# Fitting a helical minibinder to a plasmid stabilization protein

How can a binder cover a greasy patch surrounded by lysines and polar backbone groups? This site on a bacterial plasmid stabilization system protein asks for both nonpolar packing and hydrogen bonding, across helices, loops and a strand edge.

Target sequence: MYKLDISKKAFDFIKNLQAKQFKQVQIAILELLKNPTPHDSKALVNYPNLFRKDIGEYRVVYRYDTEVVYIMLVDKRNDDEIYKQLKRLS

Starting binder sequence: MDVEEELDNFFEEVIEIMRRRGVSEKKQKRVEEFAEAYKEKFEELKEEGGEDDEEEAEELLELGKAFIDLLAINYLSQ

Here is the predicted structure of the unmutated complex.
Amino acid sequence: MYKLDISKKAFDFIKNLQAKQFKQVQIAILELLKNPTPHDSKALVNYPNLFRKDIGEYRVVYRYDTEVVYIMLVDKRNDDEIYKQLKRLS
Amino acid sequence: MDVEEELDNFFEEVIEIMRRRGVSEKKQKRVEEFAEAYKEKFEELKEEGGEDDEEEAEELLELGKAFIDLLAINYLSQ
């Protein structure tokens, strides 16, 4: 099982979810820590080392190395805010 | 034991280990904030009521322990 890292932005988004969505997202992240390459995960087009996984109405953007999964952003699936934040990181 | 009390005891223990091992105060605060979020979500589940609330609360407890442990292990290995 991979170790966890989580960005402040991703953490802040998750902690403001209602309890059921909070739990749903946490379960999905735990599954990424077991296997960071599930069949429903996809690499981001302009960010070859970043991956996305959709969880209900939410999207998790993450990267990983041999030991750690880095949860970088969590936001609504239909919101382009994730891409705006990714541009600031680059 | 009360689920909320078990969460508190676990979180306090992890944070104390991090502090003794020299993990930064910023990372300690991050873990504290995560622990507080779990307690808040646990209270929300209790207030909603229902037949499955005890099962949901126990699952949230196990999720919280797993995530905090894996986050803390990462910080301790840096």

The 78-residue binder meets the target with its second and third helices. All structures and binding effects here come from computation, not experiment. Each variant mutates the running best and is compared with it, and mutations carry forward only where stated.

## 1. Leu71Lys

Binder Leu71, in helix 3, rests against target Leu4. What happens if it becomes lysine?

Result: A large predicted loss. Lys71 touches target Ile6 instead, and the backbone hydrogen bond from binder Leu70 to target Leu4 disappears. A charge among these nonpolar residues probably disturbs the fit.

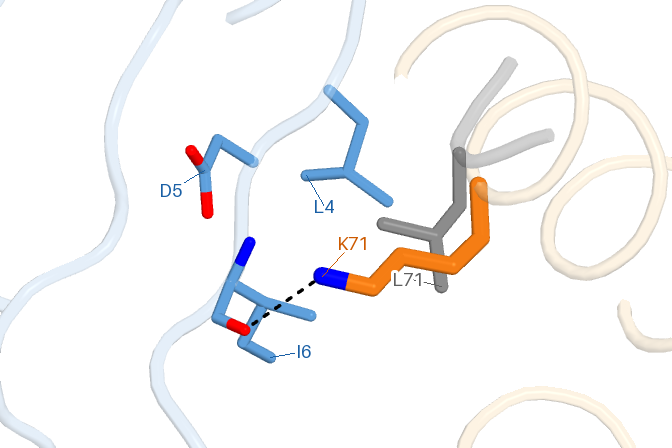
Leu71Lys beside target Leu4, Asp5 and Ile6, with the old side chain gray, the new one orange and the target blue. Only one of the repeated predictions is pictured each time, with dashes for its possible hydrogen bonds; the text goes by what most predictions agree on, which may be fewer bonds.

## 2. Glu56Ala

Binder Glu56, in helix 3, forms a salt bridge with target Lys23. Does removing its charge matter?

Result: The mutation is predicted to be harmless. Ala56 has no lasting target contact, but binder Glu59 also pairs with that lysine and may suffice.

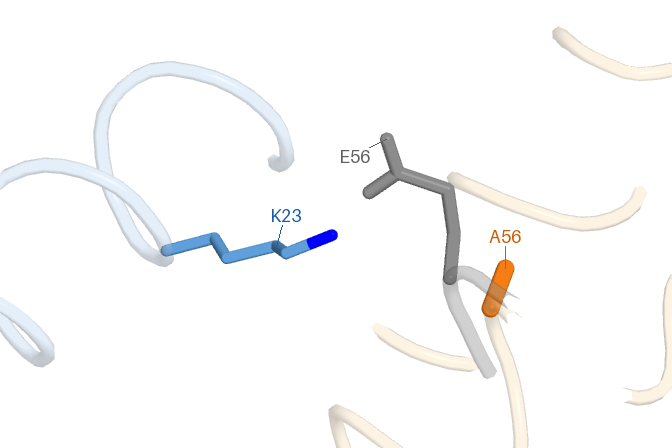
Glu56Ala with target Lys23.

## 3. Glu4Ala

Binder Glu4, in helix 1, makes no consistent target contact. What does alanine do here?

Result: Predicted binding is essentially unchanged. Ala4 also stays clear of the target, which likely explains the indifference.

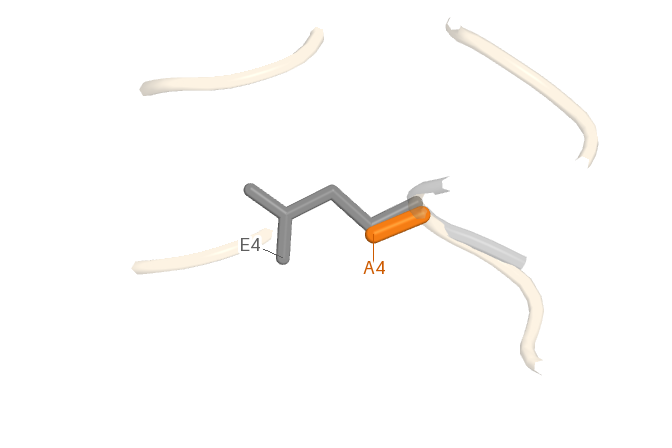
Glu4Ala, with no target residue near enough to draw.

## 4. Leu45Ile

Binder Leu45, in helix 2, lies against target Ala19. How does its isomer fare?

Result: A predicted gain, and Ile45 joins the running best. It only grazes Ala19, and binder Ala37 loses touch with target Phe22, so the contacts do not explain the benefit.

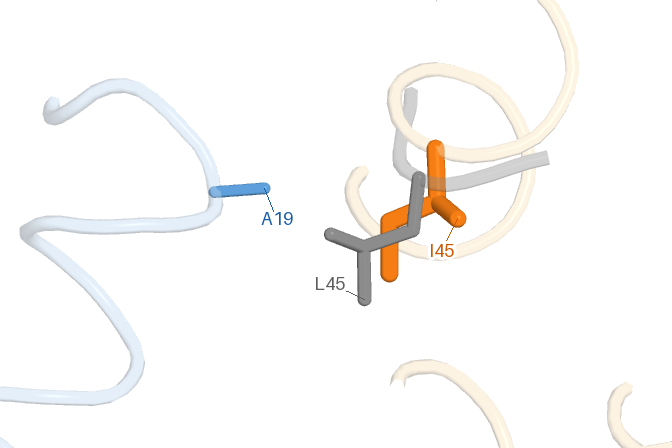
Leu45Ile with target Ala19.

## 5. Leu70Ala

Binder Leu70, in helix 3, touches target Met1 and shares a backbone hydrogen bond with target Leu4. What follows from shortening it?

Result: The predicted effect is neutral. Ala70 gives up Met1 but keeps the bond, which needs no particular side chain, while binder Ala66 reaches target Leu30.

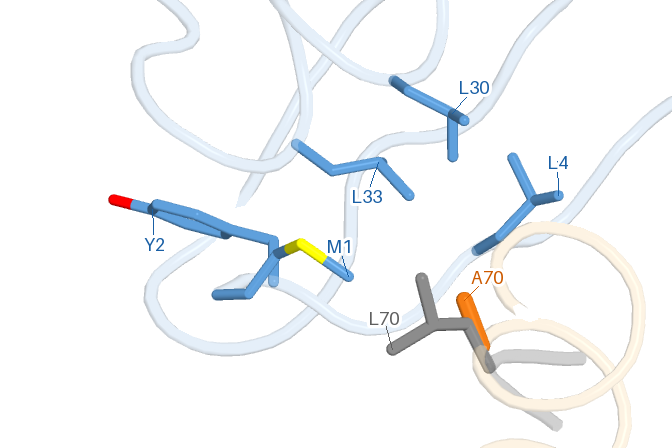
Leu70Ala with target Met1, Tyr2, Leu4, Leu30 and Leu33.

## 6. Arg30Asn + Glu33Asp

In helix 2, binder Arg30 hydrogen-bonds to the target's Ile6 backbone and leans on its Lys8, while binder Glu33 touches target Phe11. How do shorter polar residues compare?

Result: Together they are predicted to be harmless. Asn30 falls out of contact and Asp33 still meets Phe11, suggesting that the arginine's contacts are dispensable.

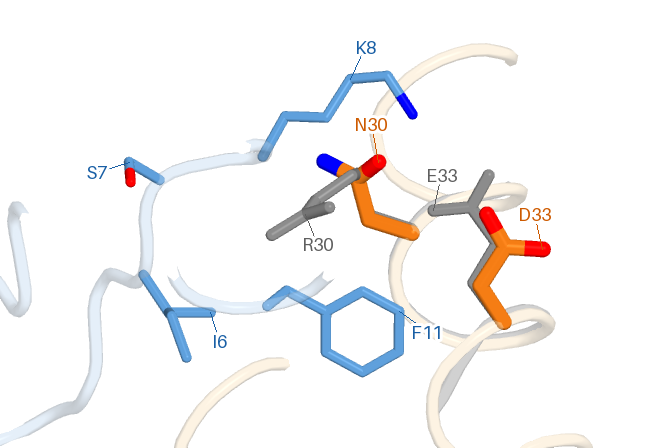
Arg30Asn + Glu33Asp with target Ile6, Ser7, Lys8 and Phe11.

## 7. Glu44Lys + Leu71Phe

Binder Glu44, in helix 2, touches target Gln18 and Ala19 and hydrogen-bonds to the latter's backbone. Binder Leu71 meets target Leu4. What comes of a charge reversal plus an aromatic ring?

Result: The predicted loss is large, and no reliable binding arrangement emerges. Lysine cannot accept hydrogen bonds as glutamate does, and phenylalanine may crowd its neighbors, but neither effect is isolated.

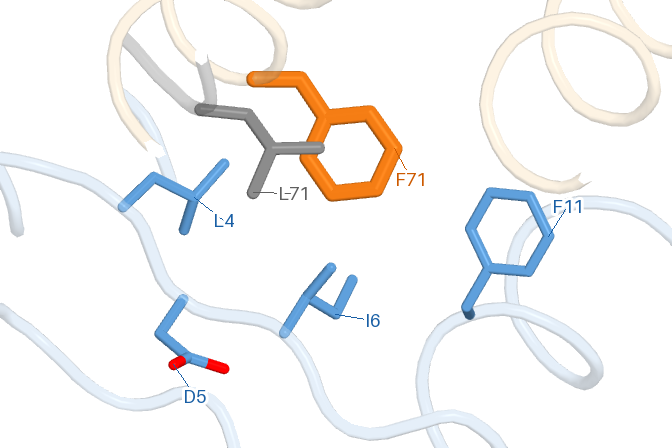
Leu71Phe with target Leu4, Asp5, Ile6 and Phe11.

## 8. Tyr38Phe + Leu71Phe

Binder Tyr38, in helix 2, lies against target Phe22 and hydrogen-bonds to target Gln26, while binder Leu71 touches target Leu4. What if both become phenylalanine?

Result: The pair is predicted to be harmful. Phe38 touches Phe22 and Gln26 without the bond, and Phe71 touches Leu4 and Ile6. Both variants with Phe71 lose ground, hinting that it fits poorly.

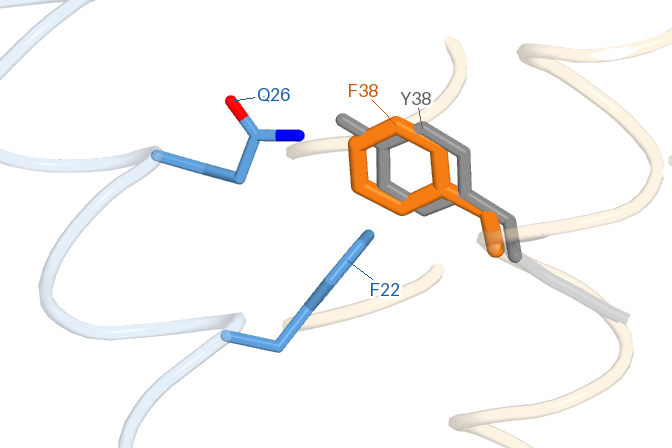
Tyr38Phe with target Phe22 and Gln26.

## 9. Asn74Tyr

Binder Asn74, in helix 3, contacts target Lys3, Leu4 and Val68 and hydrogen-bonds to the Leu4 backbone. How does tyrosine compare?

Result: A predicted loss. Tyr74 keeps those neighbors and adds target Asp5, but lacks the bond. A compact amide probably satisfies the strand edge in a way the ring cannot.

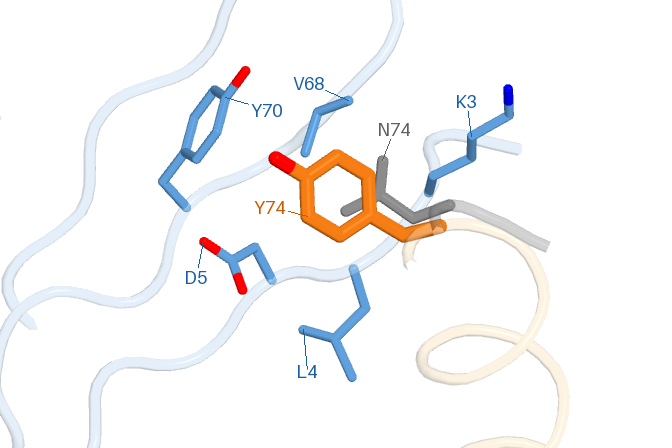
Asn74Tyr with target Lys3, Leu4, Asp5, Val68 and Tyr70.

## 10. Tyr38Phe + Lys41Arg

Binder Lys41, in helix 2, hydrogen-bonds to the backbone of target Lys15 and Leu17 and rests on target Ala19 and Phe22. Binder Tyr38 engages target Phe22 and Gln26. What do two conservative mutations bring?

Result: This variant is predicted to be harmful. Phe38 drops the Gln26 bond, and Arg41 keeps its packing and the Lys15 bond but misses Leu17. Lysine's compact tip may suit these carbonyls better, though either mutation could contribute.

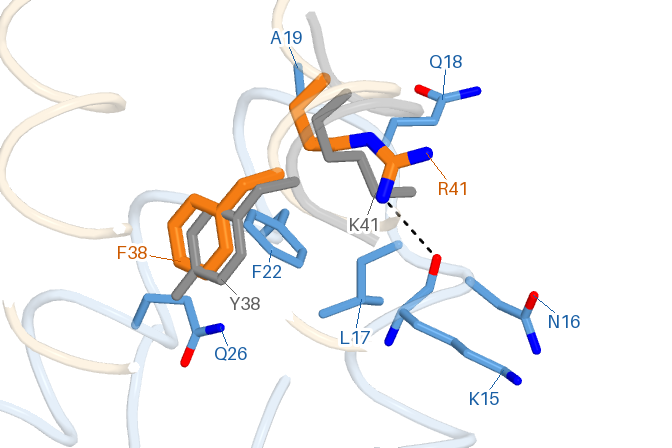
Tyr38Phe + Lys41Arg with target Lys15, Leu17, Ala19, Phe22 and Gln26.

## 11. Phe34Ala + Leu71Gln

Binder Phe34, in helix 2, now contacts target Leu4, Ile6 and Phe11, and binder Leu71 also meets Leu4. What happens when one shrinks and the other turns polar?

Result: The combination is predicted to be helpful, and both mutations enter the running best. Ala34 retains only Phe11, while Gln71 brushes Leu4 and Ile6. Relief of crowding is plausible, but the contacts do not establish it, and neither mutation earns individual credit.

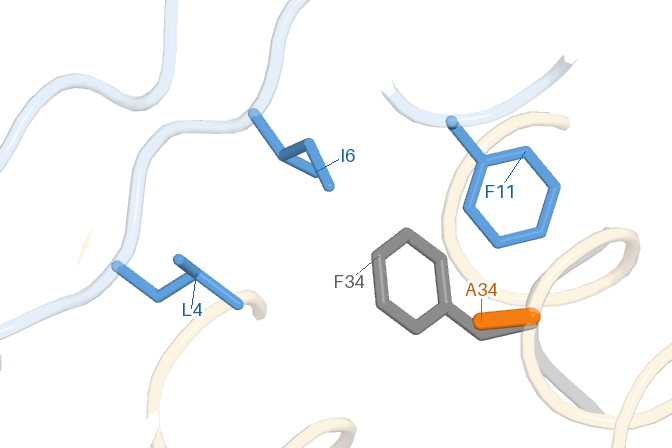
Phe34Ala with target Leu4, Ile6 and Phe11.

## 12. Asn74Tyr

Binder Asn74 still touches target Lys3, Leu4 and Val68 and bonds to the Leu4 backbone. How does tyrosine fare alongside Ala34 and Gln71?

Result: Here the predicted loss is large. Tyr74 again adds target Asp5 and forfeits the bond, reinforcing the inference that extra surface cannot replace it.

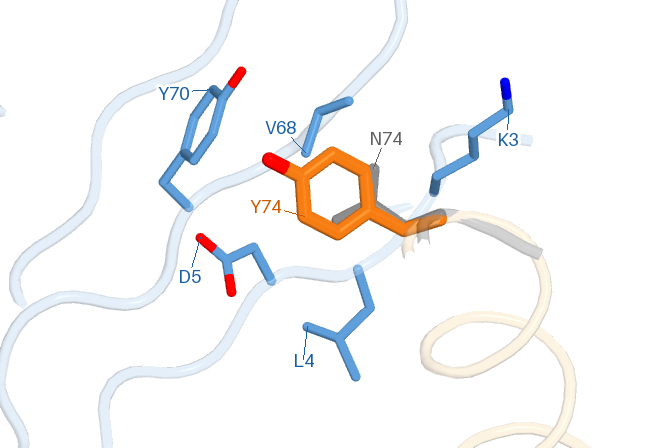
Asn74Tyr among target Lys3, Leu4, Asp5, Val68 and Tyr70.

## 13. Tyr38Phe

Binder Tyr38 still rests on target Phe22 and bonds to target Gln26. What does removing its hydroxyl do alone?

Result: It is predicted to be harmless. Phe38 touches both residues, so the ring seems to be enough. That points toward Phe71 and Arg41 in variants 8 and 10, although the running best has since changed.

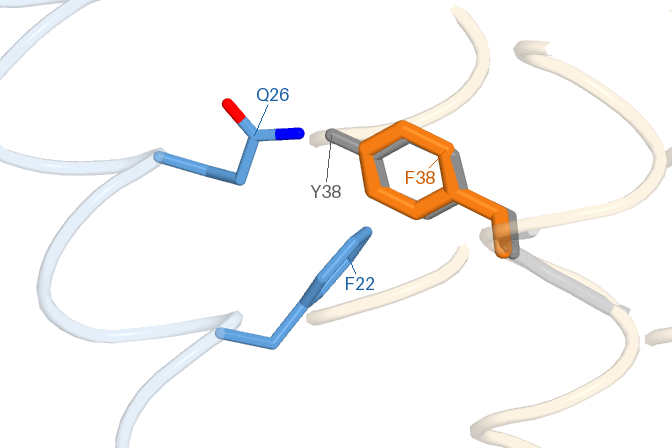
Tyr38Phe beside target Phe22 and Gln26.

## 14. Glu33Leu + Lys41Glu

Binder Glu33 touches target Phe11, and binder Lys41 bonds to the backbone of target Lys15 and Leu17. What if the first turns nonpolar and the second acidic?

Result: A large predicted loss, with the binder's placement left uncertain. Glutamate cannot donate hydrogen bonds to carbonyl oxygens, making it the likelier cause, though Leu33 may share the blame.

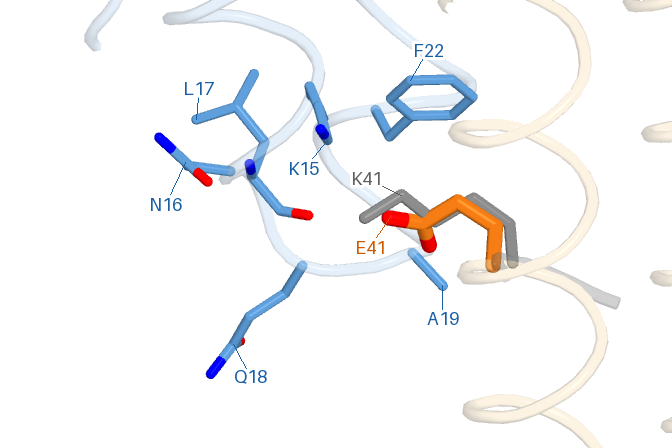
Lys41Glu with target Lys15, Asn16, Leu17, Gln18, Ala19 and Phe22.

## 15. Tyr38Met + Asn74Met

Binder Tyr38 engages target Phe22 and Gln26, while binder Asn74 bonds to the target's Leu4 backbone. How do flexible methionines compare?

Result: They are predicted to be very harmful, and no trustworthy complex forms. Losing the ring, the amide or both could be responsible.

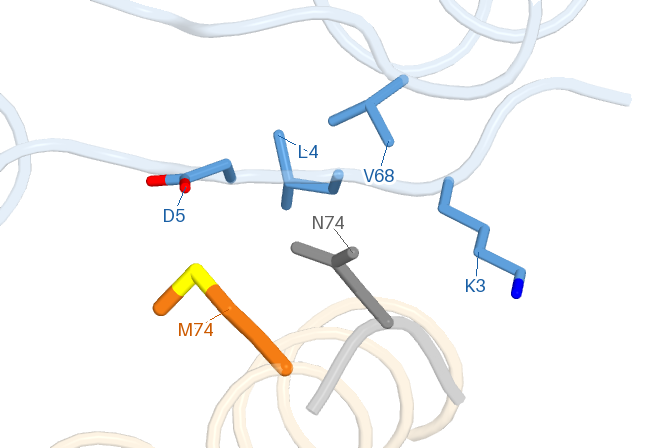
Asn74Met with target Lys3, Leu4, Asp5 and Val68.

## 16. Lys41Trp + Ser77Glu

Binder Lys41 bonds to the backbone of target Lys15 and Leu17. Binder Ser77, ending helix 3, hydrogen-bonds to target Lys3. What do a broad ring and an acid offer?

Result: The predicted loss is large, with no convincing placement of the binder. Glutamate could in principle pair with Lys3, whereas tryptophan can hardly mimic lysine's charged tip. Suspicion falls on Trp41, without proof.

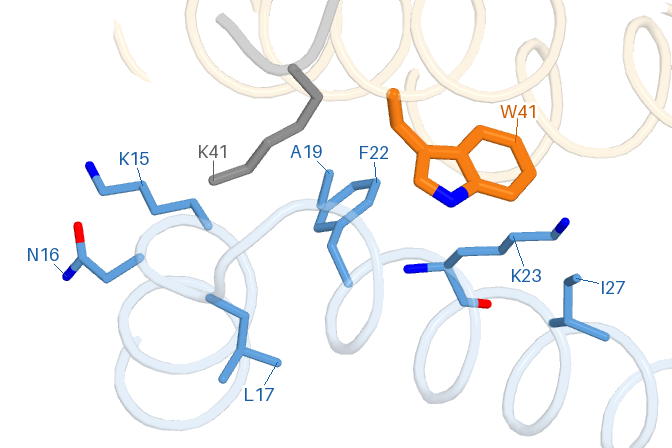
Lys41Trp with target Lys15, Leu17, Ala19, Phe22 and Lys23.

## 17. Gln71Asn + Ile73Val

In helix 3, binder Gln71 skims target Leu4 and Ile6, and binder Ile73 rests on target Lys3. What does trimming a carbon from each do?

Result: A large predicted loss follows. Asn71 only grazes Ile6, and Val73 leaves Lys3. Binder Phe67 trades target Ile29 and Leu30 for Ile6 and Phe11. The shorter pair may support the helix less well, but the contacts give no clear explanation.

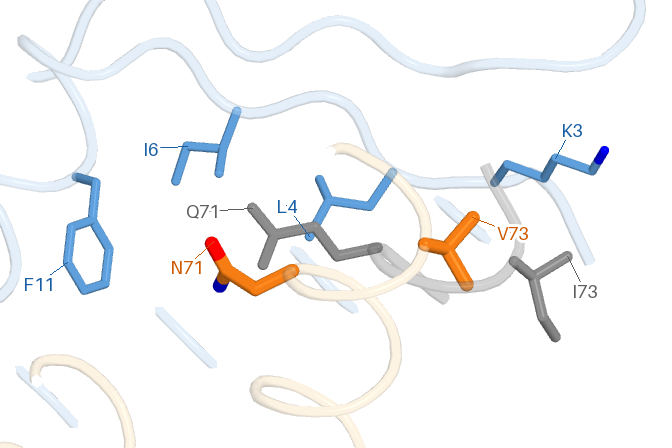
Gln71Asn + Ile73Val with target Lys3, Leu4, Ile6 and Phe11.

## 18. Leu63Ile + Leu70Ala

Binder Leu63, in helix 3, meets target Gln26 and Ile27. Binder Leu70 touches target Met1 and bonds to the Leu4 backbone. What comes of reshaping one and shortening the other?

Result: A predicted gain, and both mutations are kept. Ile63 contacts target Lys23, Ile27 and Leu30, Ala70 preserves the backbone bond, and binder Ala66 reaches Leu30. Isoleucine's branching may suit this surface, but Ala70, neutral in an earlier background, could contribute here.

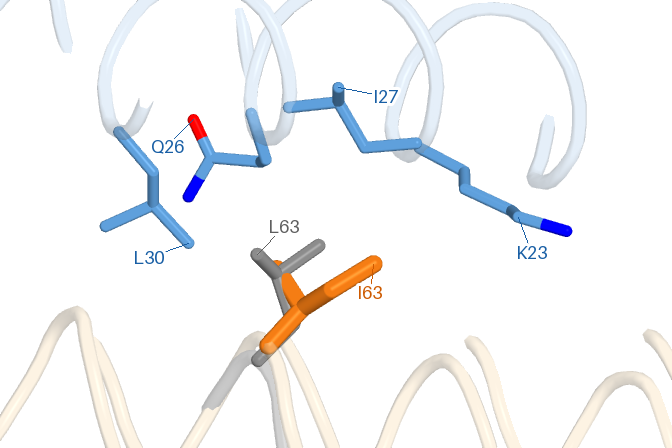
Leu63Ile with target Lys23, Gln26, Ile27 and Leu30.

## What this target wants

The overall best carries Phe34Ala + Leu45Ile + Leu63Ile + Leu70Ala + Leu71Gln. It shows a large predicted gain over the start, and its interface is modelled with confidence.

Final binder sequence: MDVEEELDNFFEEVIEIMRRRGVSEKKQKRVEEAAEAYKEKFEEIKEEGGEDDEEEAEELLEIGKAFIDAQAINYLSQ

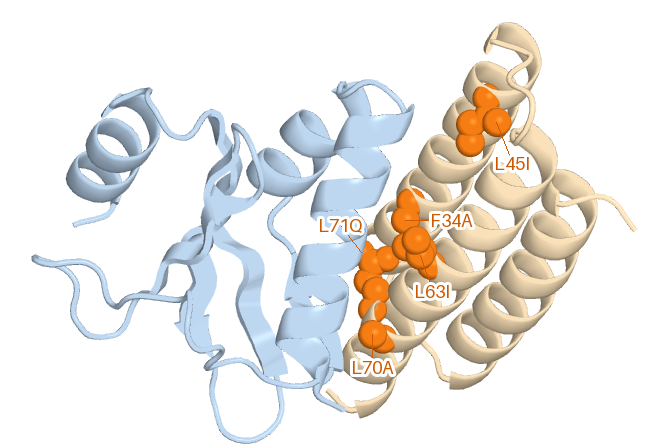
The final complex, with the target pale blue, the binder pale orange and the side chains that differ from the start as orange spheres.

The predictions favor precise partners for the target's backbone: lysine at binder position 41 for Lys15 and Leu17, and asparagine at 74 for Leu4. Every variant replacing either is a predicted loss.

Between these anchors, they favor an aromatic ring at binder position 38 against target Phe22, and isoleucine at 63 against target Ile27 and Leu30. Binder Phe67, never mutated, covers target Leu4, Ile6, Phe11 and Gln26. Nearby, alanines at 34 and 70 with glutamine at 71 fit well in combination. Isoleucine is favored at 45 for reasons that remain unclear.

At the rim, binder Arg30 and Glu56 appear replaceable, while Glu44, Ile73 and Ser77 are prudent to keep because they changed only in pairs with predicted losses. The predictions argue against lysine, and probably phenylalanine, at 71, and against trading the anchoring hydrogen bonds for bulk.